Q: The target is thioredoxin from Piscirickettsia, possibly just one domain of it, and the binder is a nanobody.

Target: METLLCLTNENFDQTVEDNELTVVEFHADWCEPCRSFDKVFVEVAKEHADVVFAKIDTEKEVELAREFHVRSIPRLMIFKKNVVVADQTGELPFDVVNDLIKQAKSLDMSDIHQHMAKQFLS

Starting binder: QVQLQESGGGLVQPGGSLRLSCIASGRTALIFMMGWFRQVPGKERTFVSGIYWGEDTTYYVNSVKGRFTISRDRAKNTVYLQMNSLKPEDTAVYYCAALLTLTGKNYWGQGTQVTVSS

This is the structural model for those sequences.
């Protein structure tokens, strides 16, 4: 139903920067748990038409996989306002992914901002 | 990785103004904060001003409040520092810095010299 975006080294930054929430799956064609998780990913995307759902093929996008230190797939990341607010490894059930997105939508960014600001100032 | 390039430094008389710019390139989607530090030879880099990348929340060291203004243009991946009422004590190399969410490290530009002298 909803078209999943393919993220590459060329479009990654603009996609994350232009959208309030972007949900990203790291995957590969050879990964059987990834193929199973893809079904969940597509079904959750139908429930959140206001959120960008995207996939990174770790075999094609070696630089992105390296930069994010991806060691196991499938791996799910949620980006909100340029911050990684969720980072989970492994195949996740529908309800878990759905809850993570709902939590990300309602997240008060002020505590995260304060913590990271302390790192910047030090 | 992120690359930062500063510009806008120079020589100015006390009471003058300068506007520094810093353009970010590379993996900019992960930038959480950007800002400015300055360094006088023989001393450690010290914080001057910072701004969150996702919202208009700013920070200033007390010695520059009311004189310096930080701003950003996300479309251009650029942060600015408007420096007014400059004093000889503001003389330093000014470094652009960016904090990325995944690494928790500050990334630095090459620096731009600001000299306030009569």
């Amino acid at each position: 139903m909803e078209t999943l975006l393919c993220l590459t080294n060329e479009n990654f930054d603009q996609t994350v920067e232009d959208n309030e929430l972007t949900v990203v799956e790291f995957h590969a064609d050879w990964c059987e748990p990834c193929r199973s998780f893809d079904k969940v990913f597509v079904e959750v995307a139908k429930e959140h038409a206001d959120v960008v759902f995207a996939k990174i093929d770790t075999e094609k996008e070696v630089e992105l996989a390296r930069e994010f230190h991806v060691r196991s797939i499938p791996r799910l990341m949620i980006f909100k306002k340029n911050v990684v607010v969720a980072d989970q490894t492994g195949e996740l059930p529908f309800d878990v992914v759905n809850d993570l997105i709902k939590q990300a939508k309602s997240l008060d960014m002020s505590d995260i901002h304060q913590h990271m600001a302390k790192q910047f100032l030090s | 990785q992120v690359q930062l390039q500063e510009s806008g430094g120079g020589l100015v008389q006390p009471g003058g103004s300068l506007r520094l710019s810093c353009i970010a390139s590379g993996r900019t989607a992960l930038i959480f904060m950007m800002g400015w530090f300055r360094q006088v030879p023989g001393k450690e880099r010290t914080f001057v001003s910072g701004i969150y990348w996702g919202e208009d929340t700013t920070y200033y060291v007390n010695s520059v409040k009311g004189r310096f203004t930080i701003s950003r243009d996300r479309a251009k991946n650029t942060v600015y520092l408007q420096m007014n009422s400059l004093k000889p004590e503001d003389t330093a190399v000014y470094y652009c810095a960016a904090l990325l969410t995944l690494t928790g490290k500050n990334y630095w530009g090459q620096g731009t010299q600001v000299t306030v002298s009569s």

How does this design sit?

A: Numbering runs sequentially along each chain, not by an antibody scheme. In CDR1, the binder's R27 forms salt bridges with target D13 and E67, while L30 rests against target F68 and F79. The binder's M33, F37, F47, A97, L99 and N106 gather around F120 on a target helix, and CDR2 meets target H113 and A117. All structures and binding changes here are computed, with none confirmed by measurement.

Q: Would mutating the binder's Y to F at position 52 and E to K at position 55 change binding?

A: Yes, it is predicted to bind more weakly. Both original CDR2 residues hydrogen-bond to target H113. Phenylalanine lacks the hydroxyl and lysine reverses the charge, but the mutant has no reliable pose to show which matters. The start remains the running best.

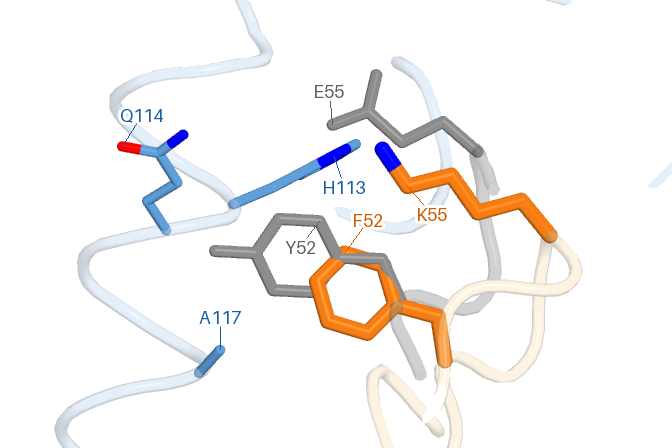
Y to F at position 52 and E to K at position 55 near target H113 and A117, with old side chains gray, new ones orange and target residues blue. These views use one predicted model apiece and draw its polar contacts as dashes; only those that persist from model to model count as bonds in the text.

Q: Is A to G at position 29 with W to R at position 53 a downgrade?

A: No, a predicted upgrade, and the new running best. G29 gives up alanine's packing but keeps backbone hydrogen bonds to target D13 and N82. Where tryptophan only grazed target N82, R53 forms a salt bridge with target E17. Either mutation could be responsible.

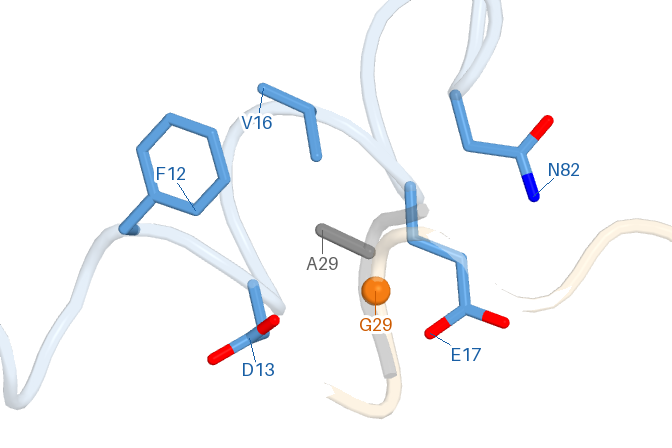
A to G at position 29, beside target D13, E17 and N82.

Q: What follows from R to T at position 53, Y to L at position 59 and L to I at position 99?

A: Decline, as predicted against the running best. T53 loses the salt bridge to target E17, L59 loses a faint touch on target A117, and I99 keeps target F120 but lets go of M116. These losses may add up.

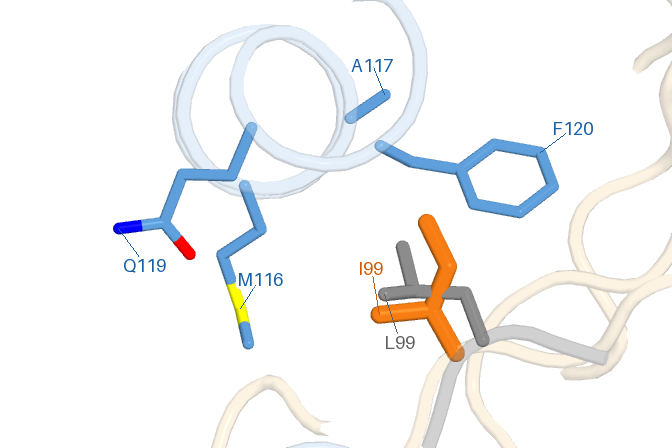
L to I at position 99, near target M116 and F120.

Q: Do F to Q at position 32, G to S at position 35 and N to Y at position 106 push affinity up or down?

A: Far down, by prediction, with no dependable pose. F32 lies against target H113 and M116, a surface that polar glutamine may suit poorly. G35 and N106 both border target F120, where larger side chains could crowd it.

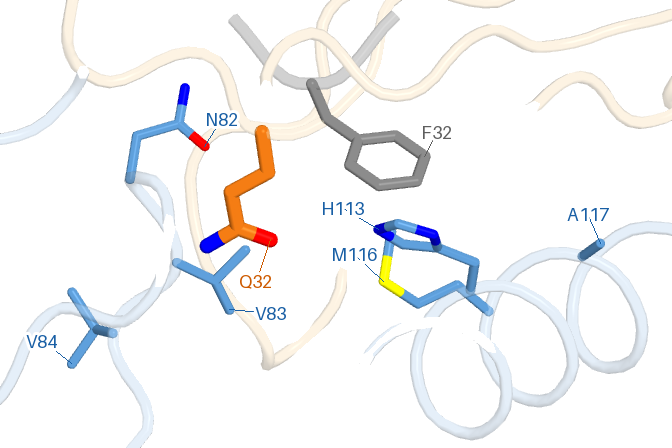
F to Q at position 32, near target V83, H113 and M116.

Q: Would L to N at position 30, I to H at position 31 and T to L at position 101 alter binding?

A: Yes, the mutant is expected to bind far more weakly, and its placement is uncertain. In the running best, L30 contacts target F12 and F68, while I31 and T101 hydrogen-bond with target N82. Disturbing both patches at once may be too much.

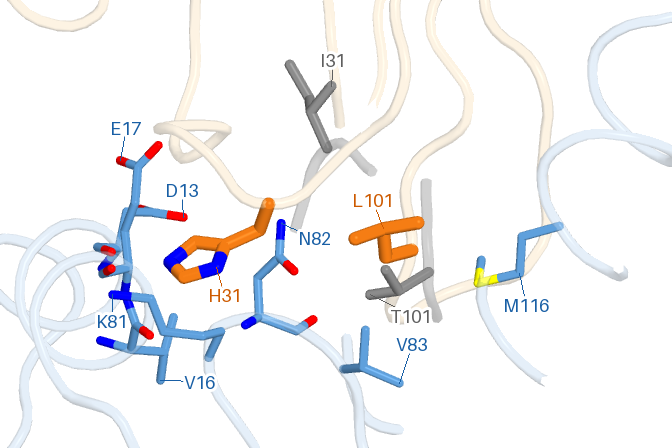
T to L at position 101 and I to H at position 31 near target N82 and V83, with the mutant laid onto the earlier design's pose.

Q: Should G to L at position 104 count as a downgrade?

A: No, it is a predicted upgrade and is carried forward. Glycine only brushes target Q119, whereas leucine settles against target M116. This mutation stands alone, so the added hydrophobic contact from CDR3 is the likely reason.

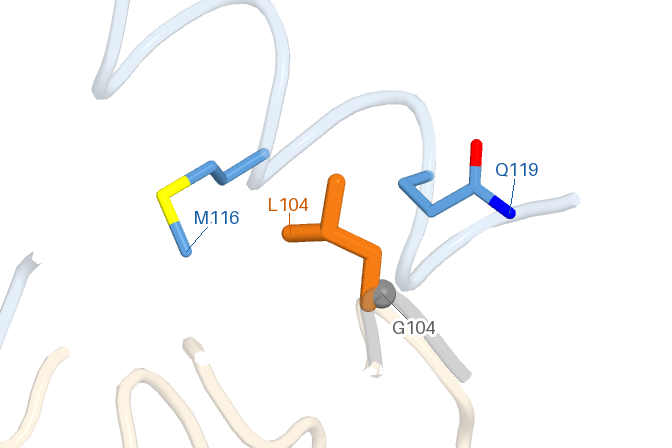
G to L at position 104, beside target M116 and Q119.

Q: What verdict describes R to W at position 53 with G to A at position 54?

A: Decline, and the predicted drop is large. W53 trades the salt bridge with target E17 for glancing contacts, and A54 hardly reaches target K81. The binder's E55 gains a salt bridge to that lysine, so the contacts do not fully explain the size of the drop.

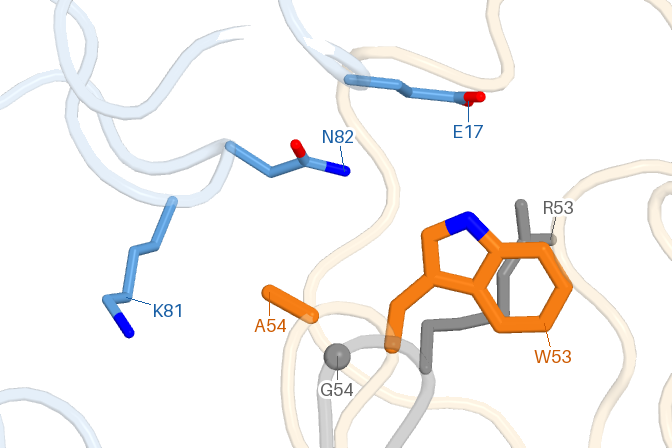
R to W at position 53 and G to A at position 54, near target E17, K81 and N82.

Q: Which way do L to N at position 30 and M to S at position 33 move affinity?

A: Sharply down in the prediction, leaving no trustworthy pose. L30 sits on target F12, and M33 on target A117 and F120. Smaller polar residues would probably cover these hydrophobic surfaces less well, though the two effects cannot be separated.

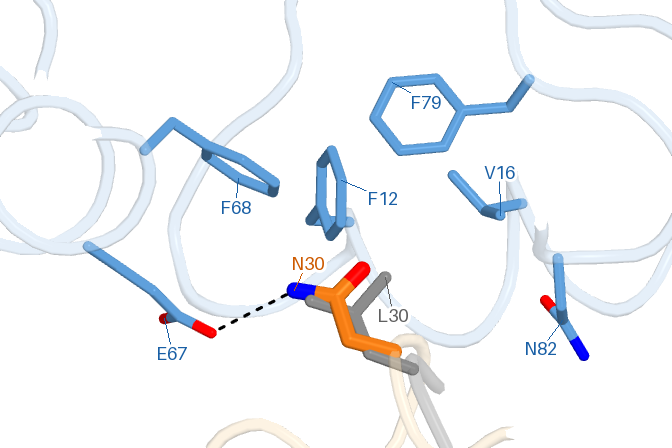
L to N at position 30, near target F12, F68 and F79.

Q: Would R to N at position 53 make any difference?

A: No, predicted binding is essentially unchanged, and arginine stays. Asparagine replaces the salt bridge to target E17 with a hydrogen bond, while the binder's R74 gains a salt bridge to target D18. A positive charge at position 53 therefore seems dispensable.

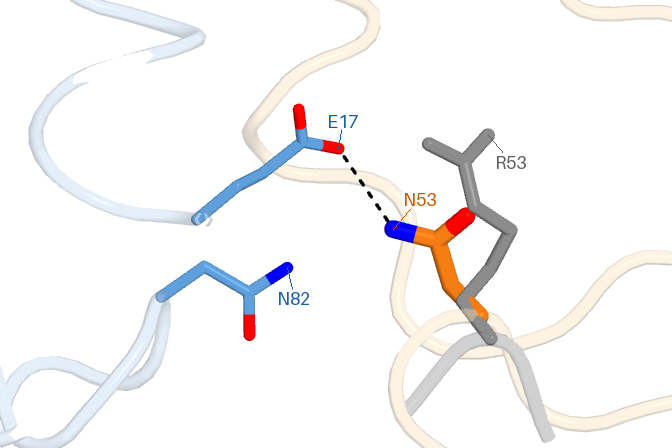
R to N at position 53, beside target E17 and N82.

Q: Is L to S at position 30 with R to W at position 53 a step down?

A: No, it is modelled as a lateral move, and neither is kept. S30 leaves target F12 and W53 loses target E17. New contacts may compensate: binder F32 with target A117, binder Y59 with target L121, and binder T101 with the backbone of target V84. Neither leucine nor arginine appears strictly required.

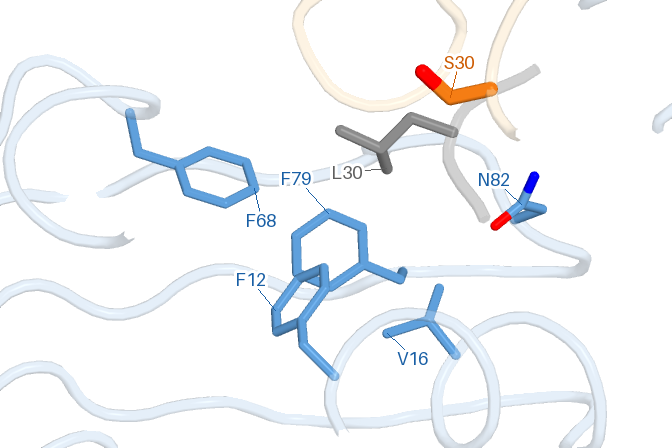
L to S at position 30, near target F12, F68 and N82.

Q: What comes of L to W at position 99 and L to I at position 104?

A: Decline, a steep one by prediction, with no settled pose. L99 fits against target M116, Q119 and F120, and L104 also meets M116. Tryptophan's bulk or isoleucine's branching near the backbone may spoil that fit.

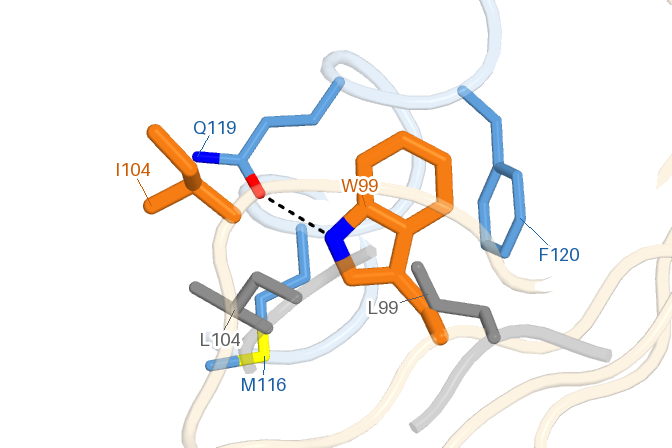
L to W at position 99 and L to I at position 104, near target M116, Q119 and F120.

Q: Do G to Y at position 35 and L to M at position 104 raise or lower affinity?

A: They lower predicted affinity greatly, and no convincing pose emerges. G35 lies at the edge of target F120, perhaps without room for a ring. Methionine could plausibly replace leucine against target M116, so tyrosine is the likelier cause, though unproven.

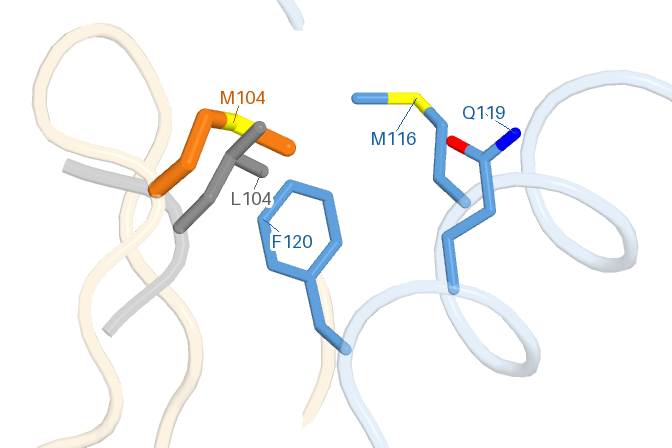
L to M at position 104, near target M116, Q119 and F120.

Q: Would G to A at both positions 29 and 54 change binding?

A: Yes, it is predicted to weaken. A29 presses against target D13 and E17 but loses the backbone hydrogen bond to D13, and the binder's L30 slips off target F12. Position 54 makes no lasting contact either way, which suggests the methyl at position 29 displaces CDR1.

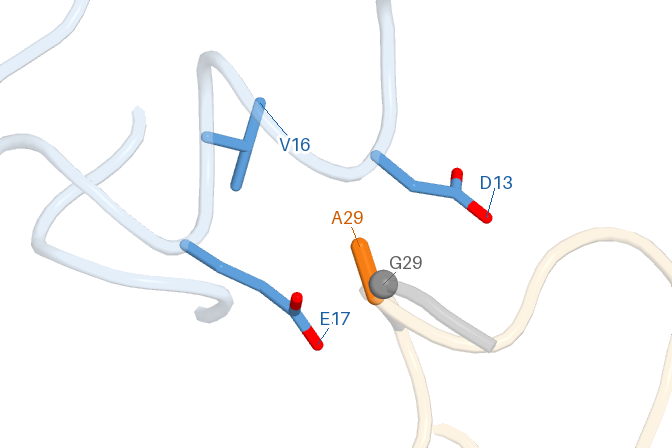
G to A at position 29, beside target D13, V16 and E17.

Q: Are Y to I at position 52, G to A at position 54 and E to D at position 55 together a downgrade?

A: No, a predicted upgrade that becomes the running best. I52 packs against target H113, which tyrosine by now only skims. A54 gains contact with target K81, and D55 lightly touches target H113, where glutamate had no stable partner. Closer CDR2 packing may outweigh the binder's lost backbone hydrogen bonds to target N82, but no single mutation can take credit.

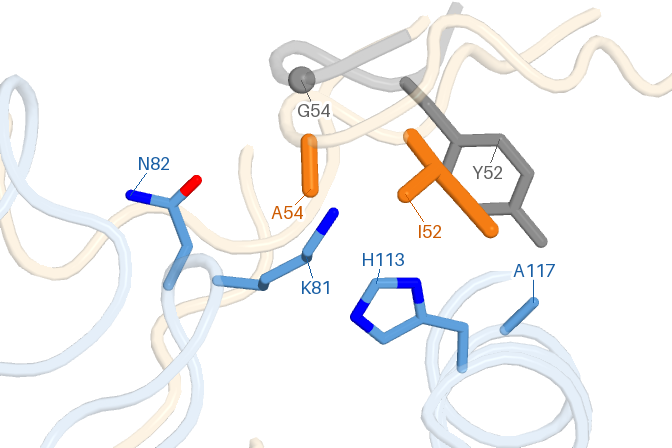
Y to I at position 52 and G to A at position 54, near target K81 and H113.

Q: What is the consequence of L to N at position 100 and T to I at position 101?

A: Improvement, as computed, and both are carried forward. Threonine contacts target V83 and hydrogen-bonds to the backbone of V84, whereas isoleucine packs against target F79, N82 and V84. That largely hydrophobic patch may prefer a nonpolar partner. Position 100 stays clear of the target, though an indirect contribution is possible.

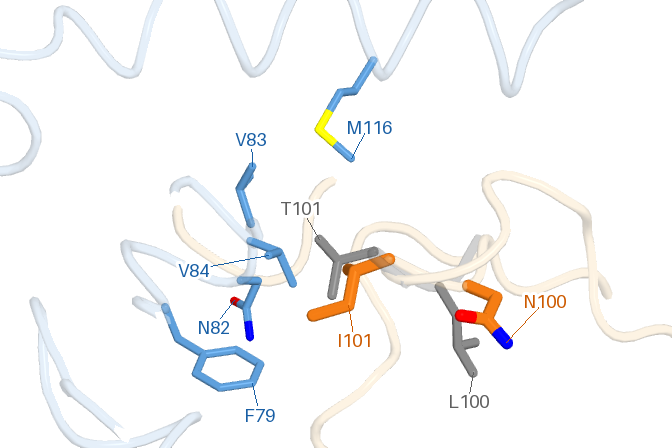
T to I at position 101 and L to N at position 100, near target F79, N82 and V84.

Q: Do I to N at position 101 and L to I at position 102 send affinity up or down?

A: Down, by a wide predicted margin. N101 hydrogen-bonds to the backbone of target N82 but abandons F79 and V84. I102 keeps target F68 and adds V84, so lost packing at position 101 seems the likelier cause.

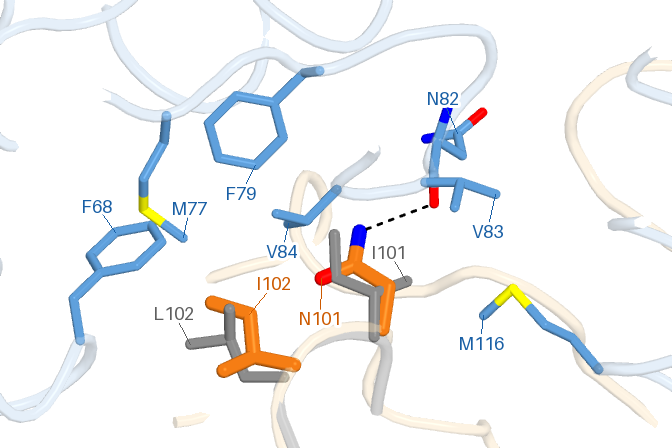
I to N at position 101 and L to I at position 102, near target F68, F79 and V84.

Q: Which design is best overall?

A: The one carrying G29, I52, R53, A54, D55, N100, I101 and L104. It has a confidently modelled interface and is predicted to bind far better than the start.

Final binder: QVQLQESGGGLVQPGGSLRLSCIASGRTGLIFMMGWFRQVPGKERTFVSGIIRADDTTYYVNSVKGRFTISRDRAKNTVYLQMNSLKPEDTAVYYCAALNILTLKNYWGQGTQVTVSS

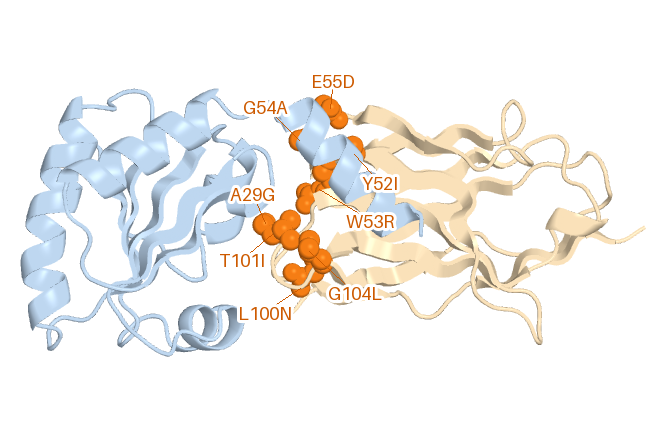
The final complex, with the target pale blue, the binder pale orange and side chains that differ from the start as orange spheres.

Q: What does this target want from a binder?

A: The predictions favor a largely hydrophobic enclosure for target F120, built from binder M33, F37, F47, A97 and L99. They also favor aromatic F32 against target H113 and M116, and aliphatic side chains at I52 for target H113, I101 for target F79 and V84, and L102 for target F68. Leucine beats glycine at position 104, although its contact with target M116 is absent from the final model.

Along the acidic target surface of D13, E17, D18 and E67, they favor binder R27 and R74 as salt-bridge partners, glycine at position 29, and arginine or asparagine at position 53.

They lean against bulk at positions 35 and 99, and against polar replacements at 32, 33 and 101. Asparagine at position 30 also fares poorly, though serine is tolerated in one pairing. These cautions all come from combined mutations, so each remains an inference.